The target is a CPCC family cysteine-rich protein from Pseudomonadota.

Target sequence: MIYPCRCCASPVFFSPPDGDYSVCPVCGWEDDPVQFADPDCRGGANEMSLNDAKRVCKGDGSGPIKRLW

Its site combines a largely hydrophobic loop (V12, F13, F14) with a strand (Y21 to C24), the adjacent P25 and W69, and the acidic D20 and E30. The binder is a helical miniprotein of 93 residues.

Starting binder sequence: SRIEEIIERSEELRRFIVRNRESEEGVKEIVRKLEEWEKTMKDLGVEFSDDLKEKLEDLKEAGRNFKSISEFRKKAKIFRIALILFLLELAAN

Backbone model:
């Protein structure tokens, strides 16, 4: 079973990314359990929050997924 | 199956890295675990891609020649990305 990245939705994980620090090879989001529980939390495994990272990696929505770092 | 075992063992390694990367002592345990995992993969008949092999050796060196948690975590993240990509390719074939 392949599970989607919480940030960019790319189907890349072999177990649910439920705060287990899995790192997406497409966008670079690291699944910090605090940032998973609070999508506006900054300064965890990722400097930006999950909600901000979603905006960054999607850009205007028309292009390929952008890497956060 | 063999593929399922490769994935399971690699996911165990990934979780071990995450749990142990916060101290120099934990980093040394990660190096030992990487060596054990590498042997297990070879016993299962796994051929690493050049990219994964390079990142594996870089991570082992970063742990053996430990400088800081921050530097080790950077190498560990790069390795975990390379590992996921390798497993996705393996599962697709």

All structures and effects described here come from a structure prediction model, not from measurement, and real binding may differ.

At the start, binder helix 4 lays I81, I84, L85, L87, L88 and A91 over the hydrophobic part of the site, while helix 1 sets I7 against target F14 and V18 against target Y21. Binder R14 pairs with target D20, and binder R21, K77 and R80 with target E30. Each variant is built on, and compared with, the best design so far, called the template. Every swap is in the binder.

The E11->F variant is predicted to bind the target far worse. In helix 1, E11 only grazes target F14 and S15. With phenylalanine there, the binder cannot be placed reliably, so no new contacts are available to explain the loss.

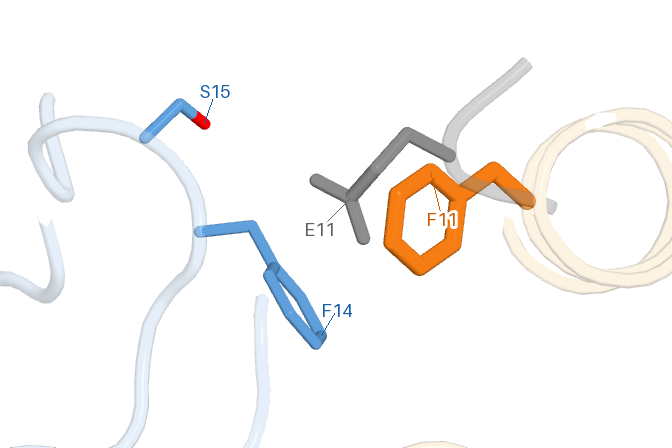
E11->F beside target F14 and S15, with the old side chain in gray, the new one in orange and target residues in blue. Throughout, dashed lines are the polar contacts of just the one model drawn; some don't hold up in repeat predictions, and the text doesn't count them.

For R80->M with L88->G, the model expects binding to fall sharply. Binder R80 forms a salt bridge with target E30, hydrogen-bonds to the target Y21 backbone and rests on target V23, while binder L88 covers target V12 and F14. No dependable complex emerges. Methionine lacks the charge and glycine the hydrophobic bulk, but their separate costs are unknown.

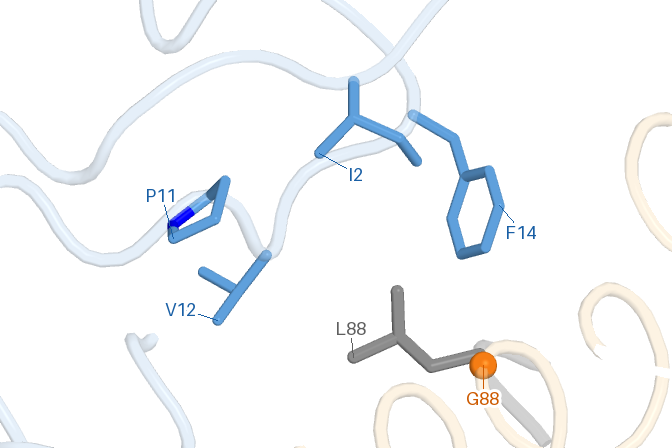
L88->G near target I2, P11, V12 and F14.

The L88->I variant shows poorer predicted binding. Leucine at this helix 4 position reaches both target V12 and F14, whereas isoleucine meets only F14. Since the two are equal in size, shape seems to matter as well as hydrophobicity.

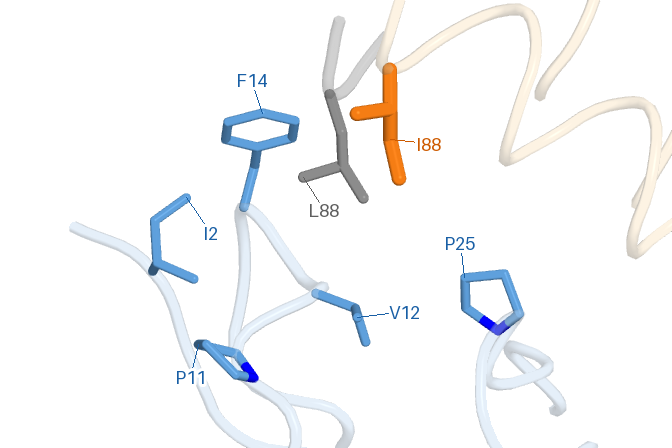
L88->I with target V12, F14 and their neighbors.

Per the model, R14->V probably lowers affinity for the target. The salt bridge from helix 1 to target D20 disappears, and the short, neutral valine finds no lasting contact to replace it.

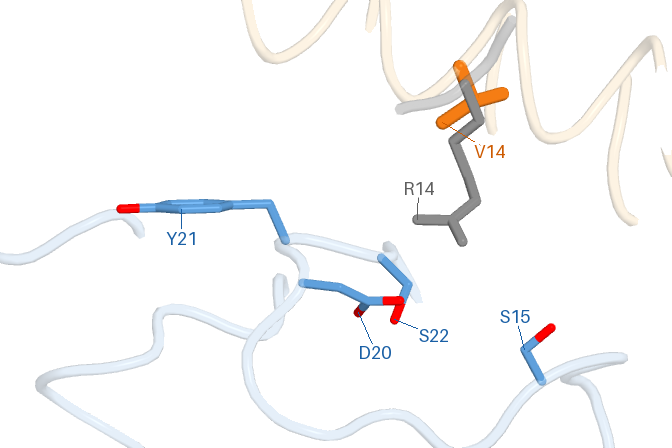
R14->V near target S15, D20, Y21 and S22.

The R14->Y variant should, by prediction, bind the target less tightly than the template. Tyrosine lies against target S22 and V23 and hydrogen-bonds to the V23 backbone, and binder I84 also gains contact with V23. These additions apparently do not repay the lost charge pairing with target D20.

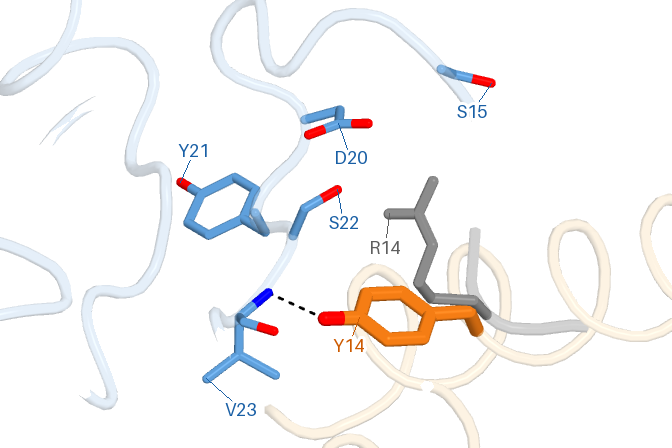
R14->Y with target D20, Y21, S22 and V23.

The L87->Y variant probably binds the target worse, according to the model. Leucine in helix 4 leans on target F14, but tyrosine holds no steady contact, although binder I84 picks up target V23. The larger, more polar ring may fit poorly beside that phenylalanine.

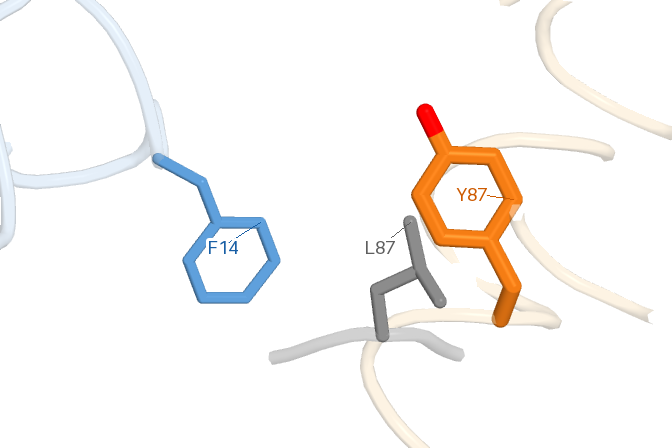
L87->Y beside target F14.

For V18->R, the model expects binding to fall. Valine in helix 1 touches target Y21, and arginine keeps that contact while also reaching target D20, without forming a salt bridge. The contacts do not explain the decline.

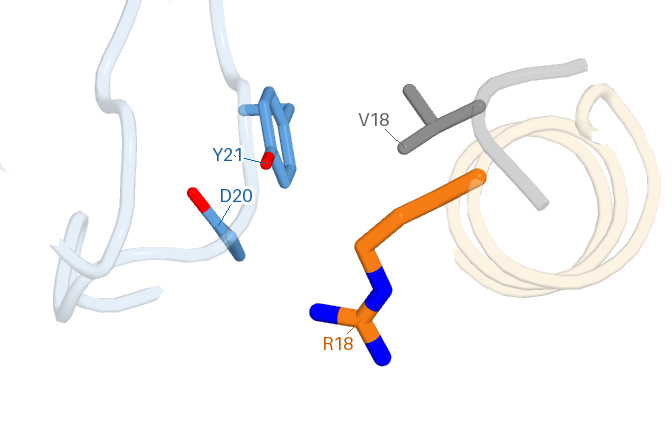
V18->R beside target D20 and Y21.

The variant combining I7->F and E11->Y shows essentially unchanged predicted binding. In helix 1, position 7 loses target F14, and position 11 trades a glancing touch on target F14 and S15 for one on D20. The binder shifts, bringing its K77 against target E30 but parting its R14 from target D20, its L87 from target F14 and its L88 from target V12. The rearrangement offers no clear advantage, and the starting design remains the template.

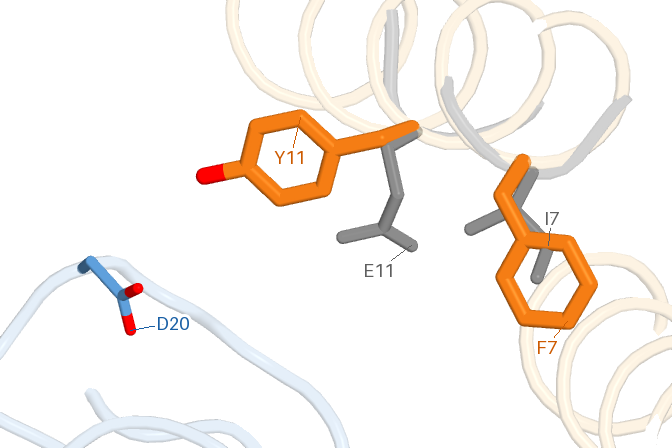
I7->F and E11->Y with target D20, the old binder superimposed on the new pose.

Per the model, I81->S boosts affinity for the target by a large margin. Isoleucine in helix 4 contacts target V23, P25 and W69. Serine keeps only V23, but binder I78 now settles against target W69. A smaller side chain plausibly lets this stretch of helix seat better. The swap enters the template.

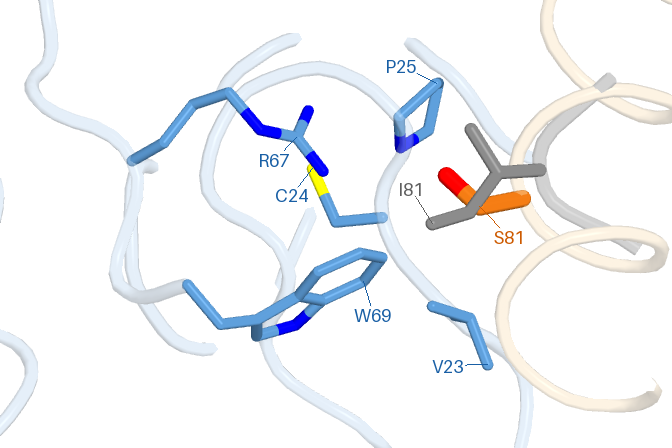
I81->S among target V23, C24, P25, R67 and W69.

The variant with L88->A and A91->E is expected to bind far less tightly than the template. Binder L88 spans target V12 and F14, and binder A91 just brushes F14; after the swaps, the model finds no convincing placement. Shortening the leucine and putting a charge by a hydrophobic loop could each contribute.

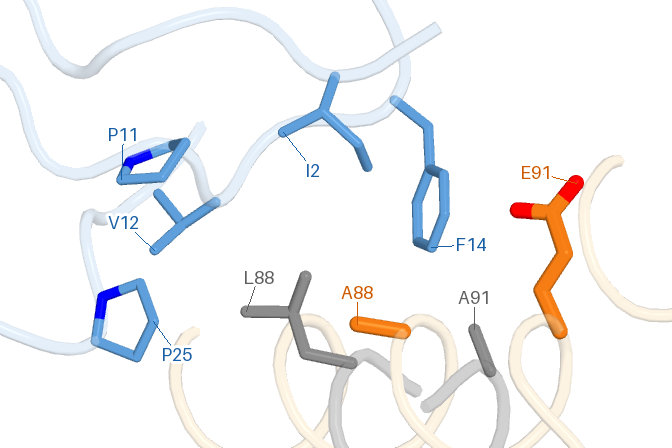
L88->A and A91->E near target P11, V12, F14 and P25.

The I7->M variant is predicted to bind the target about equally well. Methionine takes over the isoleucine's contact with target F14. Binder R14 gains a hydrogen bond to the target D20 backbone, while binder E11 leaves target F14 and approaches the like charge of D20. These changes may cancel, and the template keeps I7.

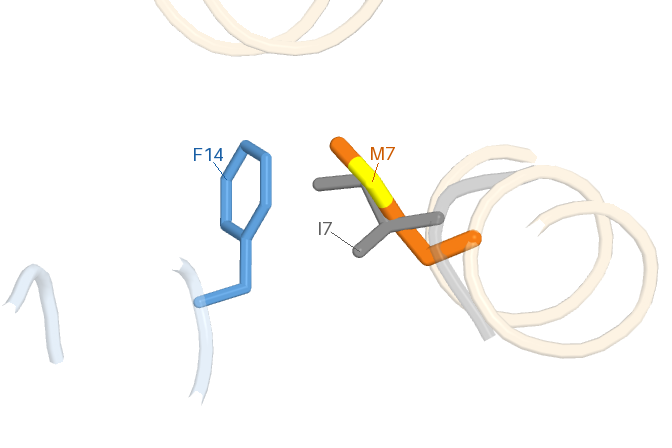
I7->M beside target F14.

For S81->T, the model expects binding to fall. Threonine touches target P25 where serine touched V23, and binder I78 loses target W69. Threonine and isoleucine both branch next to the backbone and both lack the I78 contact, suggesting that even modest bulk here hinders seating of the helix.

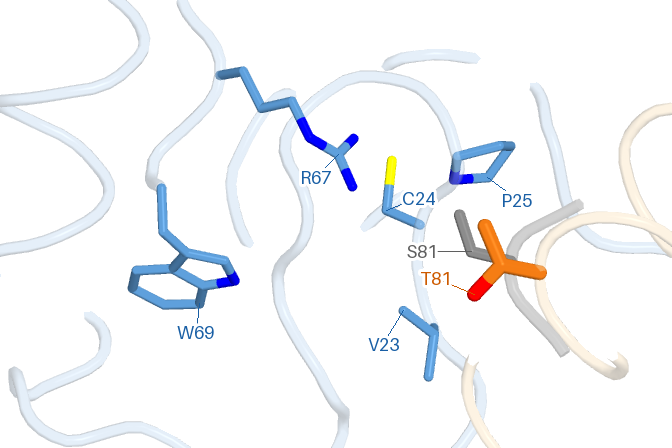
S81->T among target V23, P25, R67 and W69.

The L88->T variant shows poorer modelled binding. Threonine hydrogen-bonds to the target V12 backbone, and binder A91 closes on target F14, but the leucine's nonpolar contacts with both residues are gone. As with isoleucine, the likely shortfall is incomplete coverage of this loop.

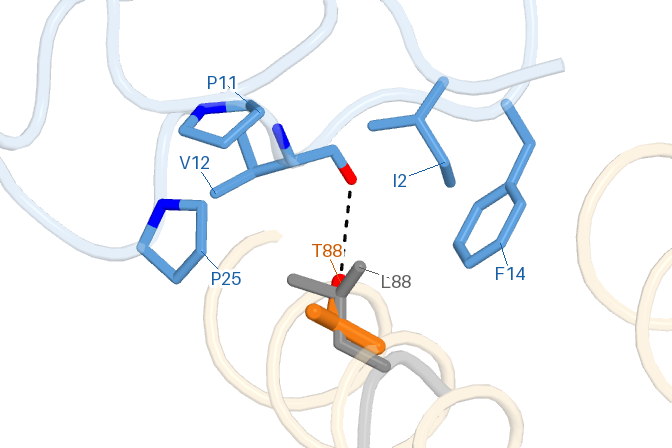
L88->T near target P11, V12, F14 and P25.

Per the model, I84->Q probably raises affinity for the target. In the template, this helix 4 isoleucine contacts only target P25. Glutamine keeps P25, adds target F13 and hydrogen-bonds to the target V12 backbone, so its length and amide tip seem suited to a polar group amid hydrophobic side chains. Elsewhere, binder R14 gains target S22 and a hydrogen bond to the D20 backbone, and binder A91 gains target F14, while binder E11, S81 and L85 lose target F14, V23 and P25, respectively. Q84 joins S81 in the template.

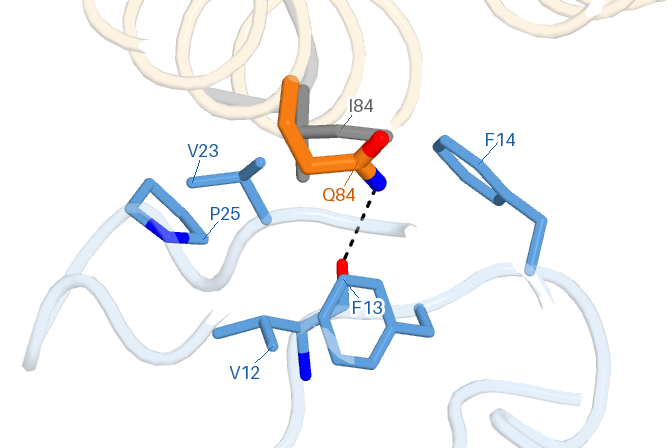
I84->Q among target V12, F13, F14, V23 and P25.

The R73->L variant should bind about as well as the template, as computed. Neither side chain at this helix 4 position engages the target consistently, which probably explains the indifference. The template keeps R73.

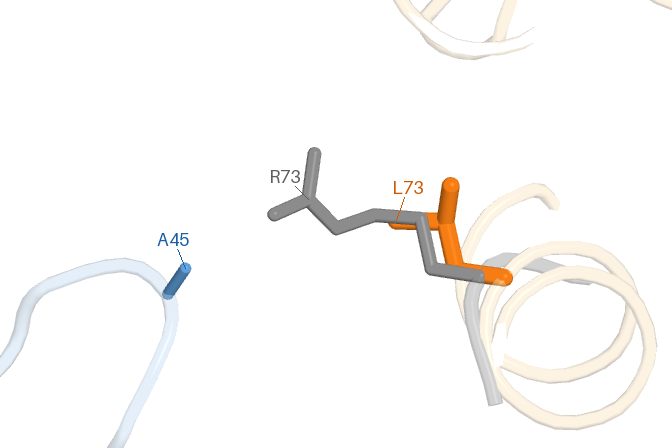
R73->L with target A45.

The variant pairing R14->V with V18->G is predicted to bind the target better. Binder R14 gives up its salt bridge and backbone hydrogen bond to target D20, along with its contact with S22. The new valine rests on target Y21, which position 18, now glycine, scarcely reaches. Other helix 1 residues engage: R15 meets target D20, R19 meets target Y21, and E11 hydrogen-bonds to target S15. R14->V alone is unfavorable in the starting design, so removing the side chain at 18 may let the helix settle differently. However, the template has also changed at 81 and 84, and neither swap can be credited alone. Both are kept.

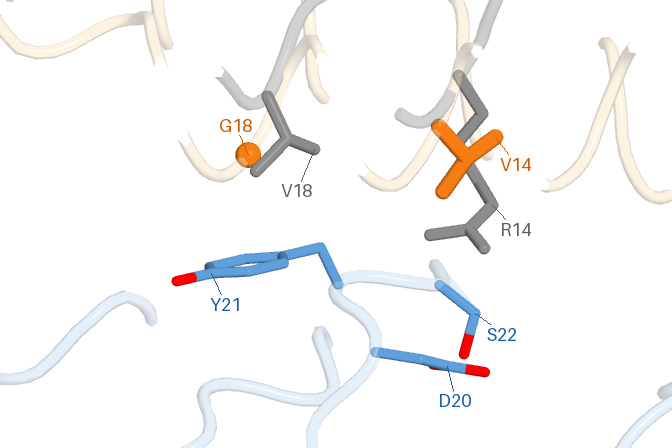
R14->V and V18->G beside target D20, Y21 and S22.

The best design overall carries R14->V, V18->G, I81->S and I84->Q. Its interface is modelled with confidence, and its predicted binding is far better than that of the starting design.

Final binder sequence: SRIEEIIERSEELVRFIGRNRESEEGVKEIVRKLEEWEKTMKDLGVEFSDDLKEKLEDLKEAGRNFKSISEFRKKAKIFRSALQLFLLELAAN

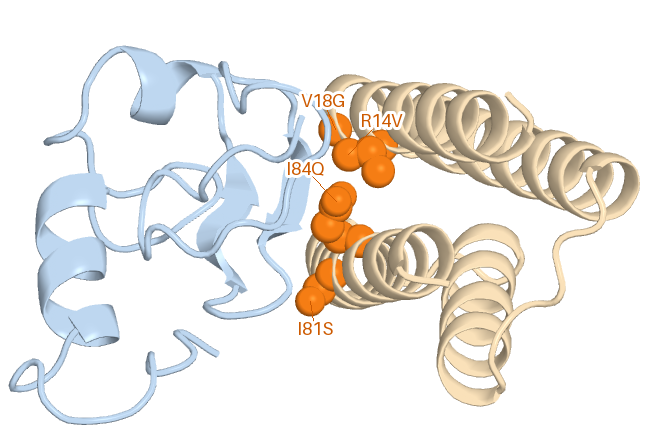
The whole final complex, with the target in pale blue, the binder in pale orange and side chains that differ from the start as orange spheres.

For this target, the predictions favor an interface carried by binder helix 4. Leucines at 87 and 88, supported by binder I7 and A91, cover target F14, with L88 also reaching target V12. Glutamine at 84 bonds to that loop's backbone, and a small serine at 81 accompanies contact between binder I78 and target W69; in the final complex, the serine touches target V23 and W69 and hydrogen-bonds to target R67. Basic side chains at binder 21, 77 and 80 pair with target E30, although none is tested alone. On helix 1, the predictions favor arginine at 14 for target D20 in the starting context, but V14 together with G18 in the later one, where binder R15 and R19 meet target D20 and Y21. They disfavor isoleucine or threonine at 81 and 88, tyrosine at 14 or 87, phenylalanine at 11 and arginine at 18, even where such swaps add contacts.